User: The target is tRNA pseudouridine synthase B from the Bacteroidota/Chlorobiota group.

Target sequence: MTGTNKKYDFLQGEVLLFDKSKEWTSFDLVQRVRNVLCRNLGIKKMKVGHAGTLDPLASGLMILCTGKATKQIESFQEKDKEYSAILKLGATTPSYDMETEEEIVPCKLPTKEKIAEILHKFIGESDQVPPLYSAVKIKGVRAFDYARRGEKPKLNPKKVIIKEINLKSIDLPFITIYVKCGKGTYIRSLARDIGRELGCGAYITELRRTKIGNFNVDDAMTIDDFLKNIKTFVTN

Starting nanobody, numbered sequentially rather than by an antibody scheme: QVQLVESGGGLVQAGGSLRLSCAASGFTFKPHLMAWYRQAPGKEREWVAAIPIRDGELKYADSVKGRFTISRDNAKNTVYLQMNSLKPEDTAVYYCYVTTLESYWGQGTQVTVSA

Predicted complex (target, then binder):
């Protein structure tokens, strides 16, 4: 295999692709990478940031920037994202993922044709109400703080774009979908809205970000890979 | 086999009009939605307009609202994009997109808007 050897210069700046596993927060990943880099470079501080959060229960592509490359974060945040998601139909949760307790919605589950047709209705620009379990602020208080208190404040819609959405497989009550969307799209809100349009409720049981722009999760490393190879990365 | 054939592209001066057509054939399943996308060199593909086949609203990107009109002819299984008041930033390859249980893209037609 003929390839290009890349020498890392984390202080001048690098754009790193990570495949975040479930159970890690986006913050945990950044902090771990930063601490490992500082330790192995013998320095006290380094700029490390990420170019778009993933929910703790989600997996997949995160872009981390080091040093001067952190100036590129906004440009990565503007790129389209691609997701694979598994939705459970016939039930819902307050968070529209598996973080909160399931409630069964009595209904007749729809046909494959109806599901695909409803999914395609979401193509285009629209106003999306963010999920209550989010960092969106309402009167200076984050929405998830209201949710923990059992309150339901009014959330303002945000403009989003769904560029593509397709049914990939069906094993009722579960469906697997592909979504390509612009910045600021909440897949949890999309699941809520799909469930409402189908008349049966829905929430996310699995979520994976596979692409940011032209960056692909298949080219990403795990945190374990990074840890195993850190000595090599910092000496060359 | 599904075929999508775009036509109607070309070179036009700013302020002019073009009408794109996309003839669709060979579907095993009825379409759910027909749409137009565009892609300028070095940019991500952009959604332009969509028309649901059975029910639902016509939808337009904010950048084209009021200038472009999507329509279709059921008898000919053809979707159109009437583009009025064209601007240089409308220059792109325009793609027809059709969804059934699967999704299909046309090969594209070039639209060039000169200053």
């Amino acid at each position: 295999m003929t390839g290009t050897n890349k020498k890392y210069d984390f202080l001048q700046g690098e754009v790193l692709l990570f495949d975040k596993s479930k159970e890690w927060t986006s913050f945990d990943l950044v902090q771990r990478v930063r601490n490992v880099l500082c330790r192995n470079l013998g320095i006290k501080k380094m700029k490390v940031g990420h170019a778009g959060t993933l929910d703790p229960l989600a997996s997949g592509l995160m872009i981390l920037c080091t040093g001067k490359a952190t100036k590129q974060i906004e440009s990565f945040q503007e790129k389209d994202k691609e997701y694979s998601a598994i939705l459970k139909l016939g039930a819902t949760t307050p968070s529209y993922d598996m973080e909160t307790e399931e409630e069964i919605v009595p209904c007749k589950l729809p046909t494959k044709e109806k599901i695909a047709e409803i999914l395609h209705k979401f193509i285009g620009e629209s106003d999306q109400v963010p999920p209550l379990y989010s960092a969106v602020k309402i009167k200076g208080v984050r929405a998830f703080d209201y949710a923990r208190r059992g309150e339901k404040p009014k959330l303002n819609p945000k403009k989003v774009i769904i560029k593509e959405i397709n049914l990939k497989s069906i094993d009722l009550p579960f469906i697997t979908i592909y979504v390509k969307c612009g910045k600021g799209t909440y897949i949890r809100s999309l699941a809520r809205d799909i469930g409402r349009e189908l008349g049966c409720g829905a929430y996310i049981t699995e979520l994976r970000r596979t692409k940011i722009g032209n960056f692909n999760v298949d080219d990403a490393m795990t945190i374990d890979d990074f840890l195993k190879n850190i000595k090599t990365f910092v000496t060359n | 086999q599904v075929q999508l054939v775009e036509s109607g592209g070309g070179l036009v001066q700013a302020g002019g009009s073009l009408r794109l057509s996309c003839a669709a054939s060979g579907f095993t399943f009825k379409p759910h939605l027909m749409a137009w996308y565009r892609q300028a060199p070095g940019k991500e593909r952009e959604w332009v307009a969509a028309i649901p086949i059975r029910d639902g609203e016509l939808k337009y990107a904010d950048s084209v609202k009021g200038r472009f009109t999507i329509s279709r002819d059921n008898a000919k299984n053809t979707v159109y994009l009437q583009m009025n008041s064209l601007k240089p930033e409308d220059t792109a390859v325009y793609y027809c997109y059709v969804t059934t249980l699967e999704s299909y893209w046309g090969q594209g037609t070039q639209v060039t808007v000169s200053a």

Reply: Every structure and binding effect discussed here is predicted by computation, not measured in a laboratory.

User: Could T99L give the binder a tighter hold on the target?

Reply: No, a much looser hold is predicted. Thr99, in the binder's CDR3 loop, rests against His120 on a target helix and hydrogen-bonds to it. Leucine is larger and has no hydroxyl, so either crowding or the missing bond could be responsible, though the mutant has no reliable pose to check.

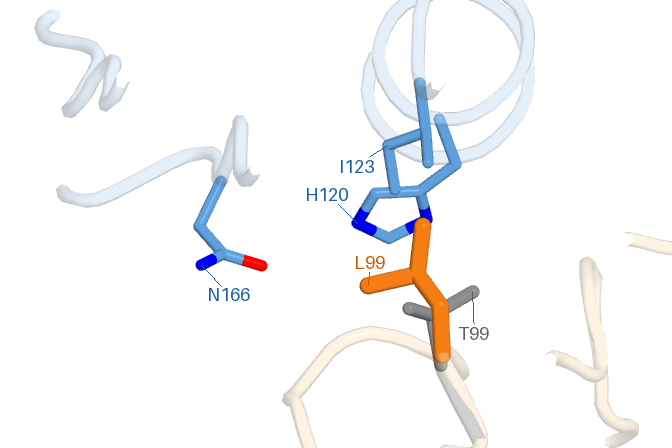
T99L near target His120, Ile123 and Asn166, with the old side chain gray, the new one orange and target residues blue. These views use one predicted model apiece and draw its polar contacts as dashes; only those that persist from model to model count as bonds in the text.

User: If K59D were the only difference from the reference, our best design so far, would binding remain the same?

Reply: No, predicted binding falls sharply. Lys59 in CDR2 hydrogen-bonds to the backbone of target Lys121 and Ile123. Aspartate is shorter and cannot donate to backbone carbonyls, which may be why the mutant cannot be placed with confidence.

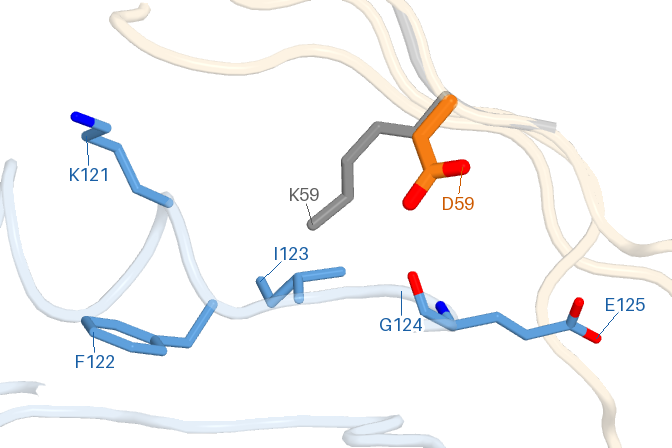
K59D beside target Lys121, Ile123 and Glu125.

User: Would you expect S103H to destabilise the complex?

Reply: Yes, it is likely to be strongly destabilised. Ser103 in CDR3 hydrogen-bonds to Asn166 on a target strand. With histidine, no dependable arrangement emerges; its ring may not fit where a small hydroxyl does.

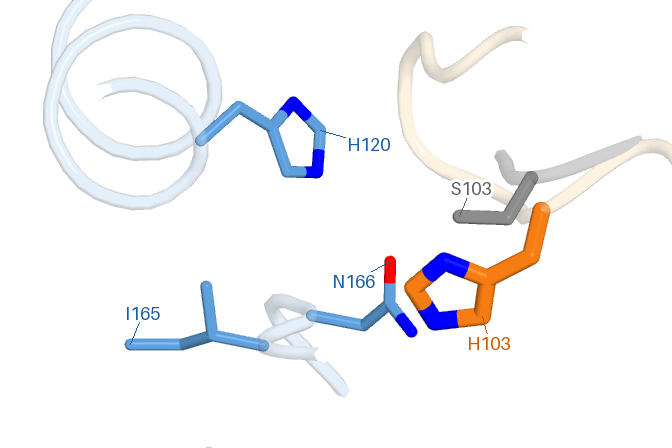
S103H with target His120, Ile165 and Asn166.

User: T99W: keep or toss, binding-wise?

Reply: Toss; modelled binding is far worse, and the binder's placement becomes uncertain. Like leucine, tryptophan adds bulk and removes the hydroxyl that bonds to target His120. Extra hydrophobic surface seems a poor substitute for that compact polar contact.

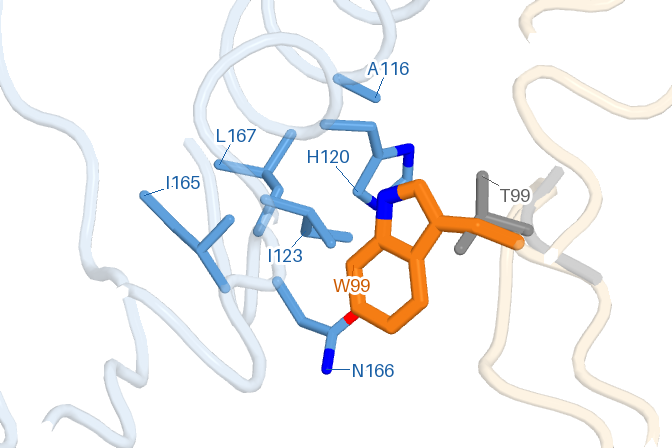
T99W among target Ala116, His120, Ile123 and Asn166.

User: Comment on whether H32N favours or disfavours binding to the target.

Reply: It favours binding in the predictions, and this mutant becomes the reference. His32 in CDR1 hydrogen-bonds to target Glu113 and His120 and lies against Glu113, Ala116 and Glu117. Asn32 keeps the His120 bond and sits against Glu117 and His120, while binder Leu33 gains contact with target Ile123. The smaller side chain may let the loop settle more snugly.

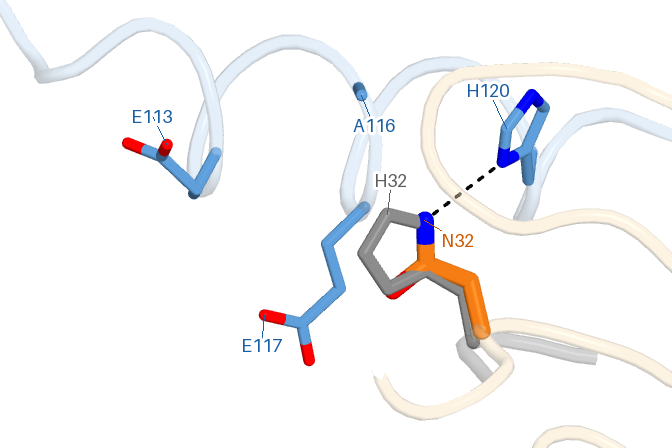
H32N facing target Glu113, Ala116, Glu117 and His120.

User: Could N32E tighten the new reference's hold?

Reply: No, the computed hold is far looser, with no trustworthy pose. Binder Asn32 touches target Glu117 while bonding to His120, so glutamate would put a negative charge beside an acidic residue. Repulsion is a plausible cause.

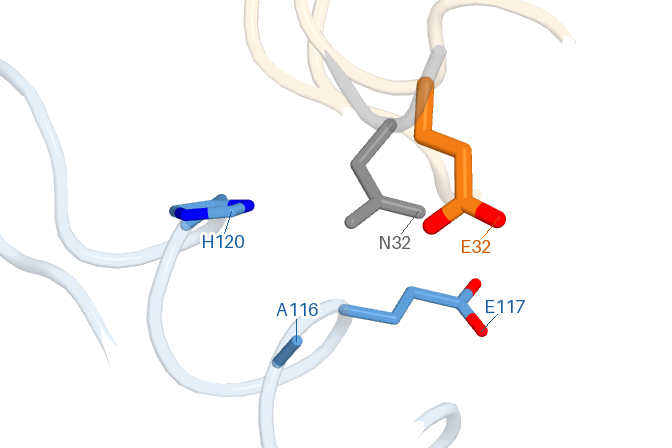
N32E near target Ala116, Glu117 and His120.

User: With R54K as the only replacement, would binding stay the same?

Reply: No, it is predicted to decrease greatly. Arg54 in CDR2 forms a salt bridge with target Glu117, which lysine hardly reaches. The bridge from binder Asp55 to target Lys121 also disappears. The charge is unchanged, so arginine's reach and broad hydrogen-bonding tip probably matter.

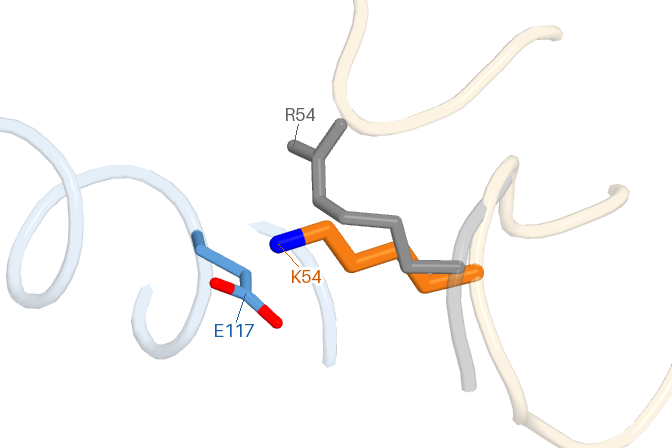
R54K opposite target Glu117.

User: Would you expect N32F+L33V to destabilise the complex?

Reply: Yes, severe destabilisation is expected. Binder Phe32 lies across target Glu113, Ala116 and Glu117 but lacks asparagine's bond to His120. Shortening binder Leu33 to valine preserves its contact with target His120 and loses Ile123. Either loss could contribute, and this mutant cannot separate them.

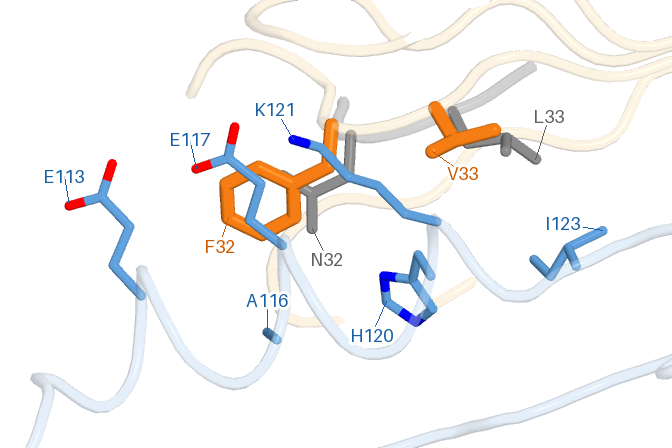
N32F+L33V with target Glu113, Ala116, Glu117, His120 and Ile123.

User: D55S+S103P: keep or toss?

Reply: Toss; predicted binding worsens greatly, and no convincing pose is found. Asp55 in CDR2 sits near the like-charged target Glu117 but pairs with Lys121, so serine would remove an attraction along with a repulsion. Proline at binder position 103 lacks the hydroxyl for target Asn166 and could distort CDR3. Neither replacement can be blamed alone.

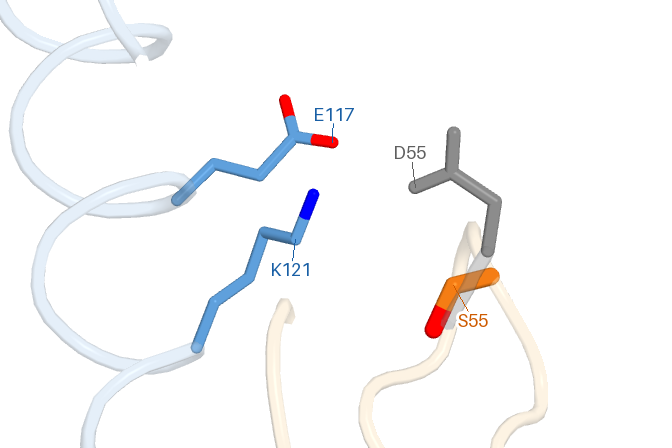
The D55S replacement near target Glu117 and Lys121.

User: Does N32F+P52L favour or disfavour binding?

Reply: It favours modelled binding, and both replacements enter the reference. Binder Phe32 covers target Ala116 and Glu117. In CDR2, Pro52 has no consistent contact, whereas Leu52 leans on target Lys121. This packing apparently outweighs losing the bonds from binder Asn32 and Thr99 to target His120. Binder Asp55 also loses both its bridge to target Lys121 and its unfavourable closeness to Glu117. Since N32F fares badly alongside L33V, the accompanying replacement matters, but neither member of this pair is tested alone.

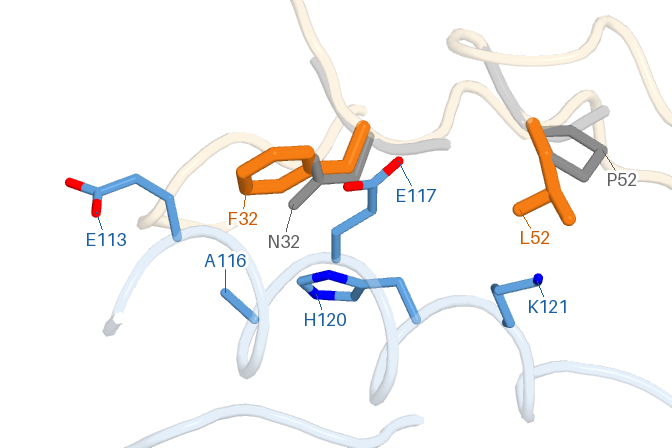
N32F+P52L along target Ala116, Glu117, His120 and Lys121.

User: Could F32M+L101E give a tighter hold?

Reply: No, the predicted hold is looser. Binder Met32 touches target Ala116 and His120 instead of Ala116 and Glu117. In CDR3, Leu101 only grazes target Lys112 and Ala116, while Glu101 forms a salt bridge with Lys112. Binder Asp55 and Thr99 also recover their bonds to target Lys121 and His120. These apparent gains leave the decline unexplained.

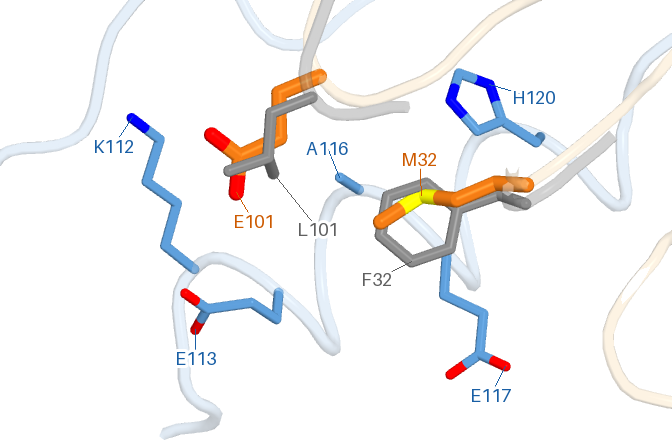
F32M+L101E with target Lys112, Ala116, Glu117 and His120.

User: If F32Y were the only difference from the reference, would binding be unchanged?

Reply: No, it is expected to decrease. Binder Tyr32 retains phenylalanine's contacts with target Ala116 and Glu117 and adds His120, so the contacts offer no clear reason. Perhaps its hydroxyl is partly shielded from water without gaining a hydrogen bond to the target.

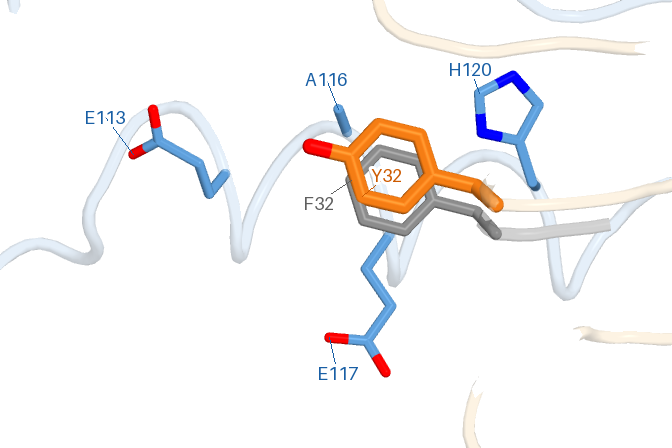
F32Y against target Glu113, Ala116, Glu117 and His120.

User: Would you expect L101F to destabilise the complex?

Reply: No, the complex is predicted to be stabilised, and L101F joins the reference. Where binder Leu101 merely brushes the helix, Phe101 packs against target Lys112, Glu113 and Ala116. Its broad ring probably covers the alanine and the carbon portions of the charged side chains better. Binder Phe32 and Leu52 also gain contact with target His120, and binder Trp47 with target Ile123, although binder Arg54 loses its bridge to target Glu117.

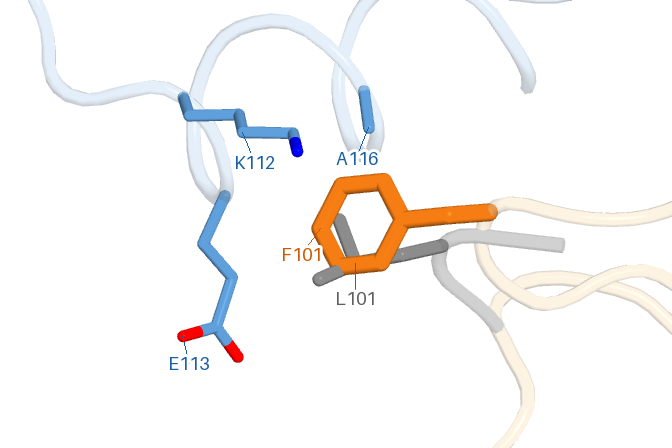
L101F beside target Lys112, Glu113 and Ala116.

User: T99D: keep or toss, binding-wise?

Reply: Toss; computed binding drops steeply. In the current reference, binder Thr99 both touches and hydrogen-bonds to target His120, whereas the aspartate mutant has no well-defined pose. Being small and polar is apparently insufficient, perhaps because burying a charge here is costly.

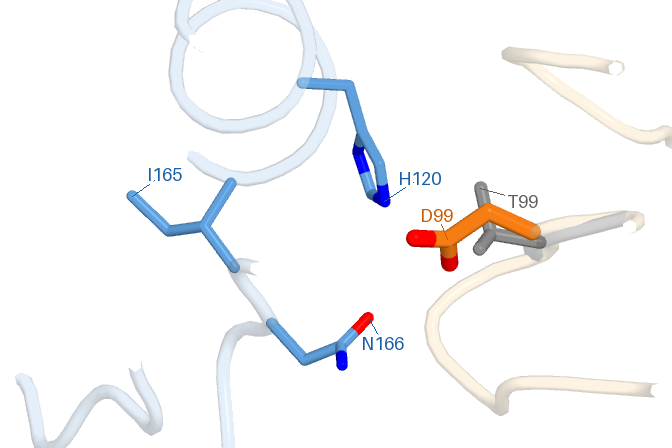
T99D near target His120, Ile165 and Asn166.

User: Comment on whether K59Y favours or disfavours binding.

Reply: It strongly disfavours predicted binding and leaves the binder's position unresolved. Tyrosine can donate a hydrogen bond, but its rigid ring probably cannot reproduce the way binder Lys59 reaches the backbone of target Lys121 and Ile123. Together with K59D, this suggests a need for a flexible, positively charged donor.

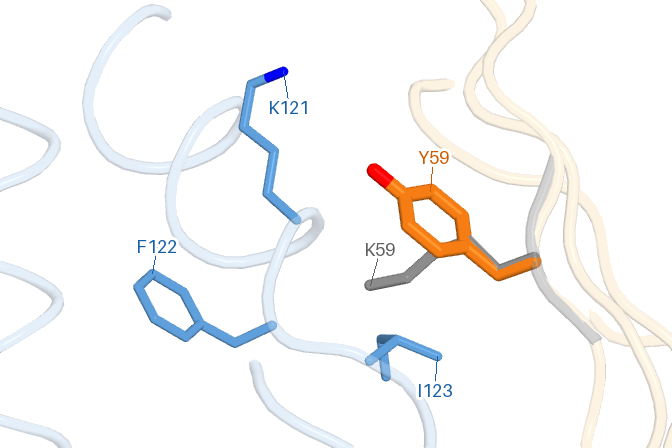
K59Y with target Lys121, Phe122 and Ile123.

User: Could A50V+S103D strengthen the binder's hold?

Reply: No, the modelled hold is much weaker, without a reliable bound arrangement. Ala50 in CDR2 lightly touches target Ile123, and valine may crowd that spot. Aspartate replaces the binder serine that bonds to target Asn166 and brings negative charge near Glu164. The damage could come from either or both.

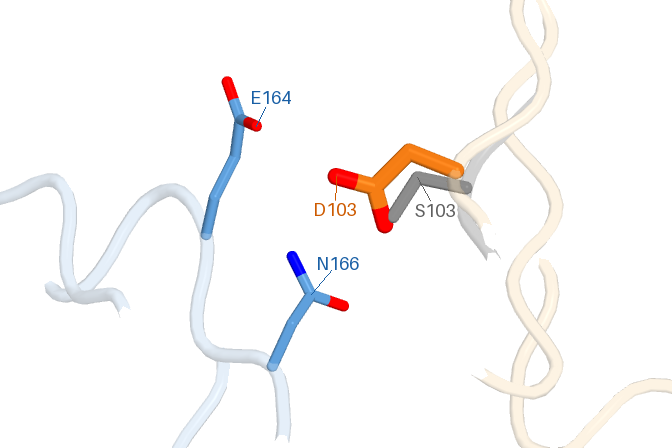
The S103D replacement beside target Glu164 and Asn166.

User: If the reference changed only by T99N+F101V, would binding remain the same?

Reply: No, a large decrease is predicted. Binder Asn99 preserves threonine's bond and packing with target His120, but Val101 reaches only target Lys112, giving up Glu113 and Ala116. Binder Phe32 and Tyr37 lose packing against target His120 and Lys163 respectively, and binder Glu44 loses its bond to the backbone of target Asp80, while binder Arg54 regains its bridge to target Glu117. Reduced helix coverage is a plausible cause, though T99N may contribute too.

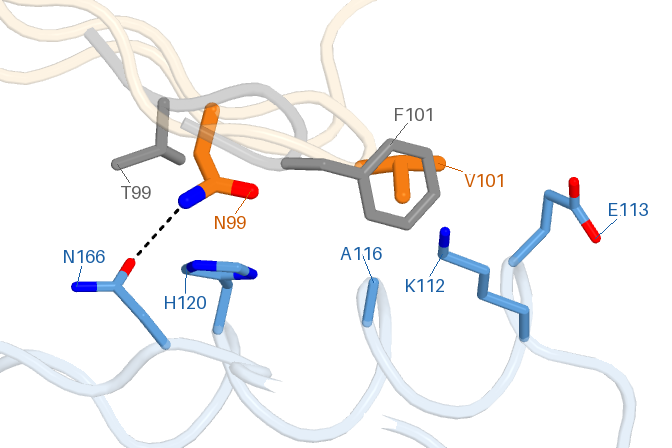
T99N+F101V with target Lys112, Glu113, Ala116 and His120.

User: Which design comes out best overall?

Reply: The nanobody carrying H32F+P52L+L101F, which is predicted to bind far better than the starting design and has a confidently modelled interface.

Its sequence: QVQLVESGGGLVQAGGSLRLSCAASGFTFKPFLMAWYRQAPGKEREWVAAILIRDGELKYADSVKGRFTISRDNAKNTVYLQMNSLKPEDTAVYYCYVTTFESYWGQGTQVTVSA

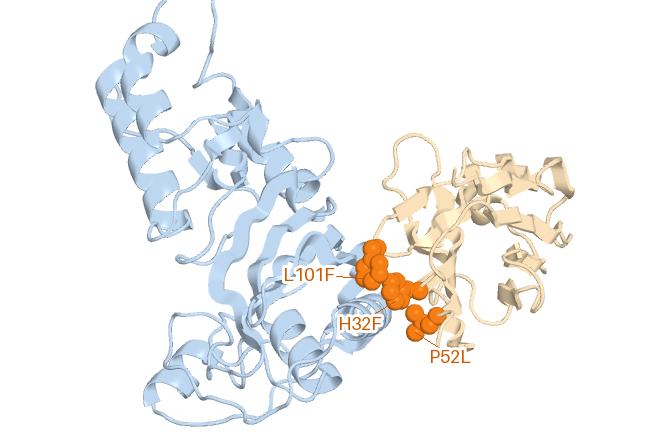
The whole final complex, with the target pale blue, the binder pale orange and side chains differing from the start as orange spheres.

User: What does this target want from a binder?

Reply: The predictions favour hydrophobic coverage of the target helix from Lys112 to Lys121, despite its many charges. On the binder, phenylalanine at 101 has the clearest support, Phe32 and Leu52 are supported as a pair, and Leu33 extends the coverage to target Ile123.

They also favour retaining specific polar side chains on the binder: compact, neutral Thr99 and Ser103 for target His120 and Asn166, Lys59 for the target backbone, and Arg54, whose final salt bridge is with target Glu113. Binder Asp55 ends up paired with target Lys121. The framework contributes through Tyr37, Glu44, Arg45, Trp47, Asp62 and Trp105, which meet the target's strands and loops, but no mutant tests their preferences.

The predictions argue against bulky or acidic residues at binder position 99, histidine at 103, glutamate or tyrosine at 32, aspartate or tyrosine at 59, and even lysine at 54. Extra salt bridges or hydrogen bonds alone do not guarantee better predicted binding.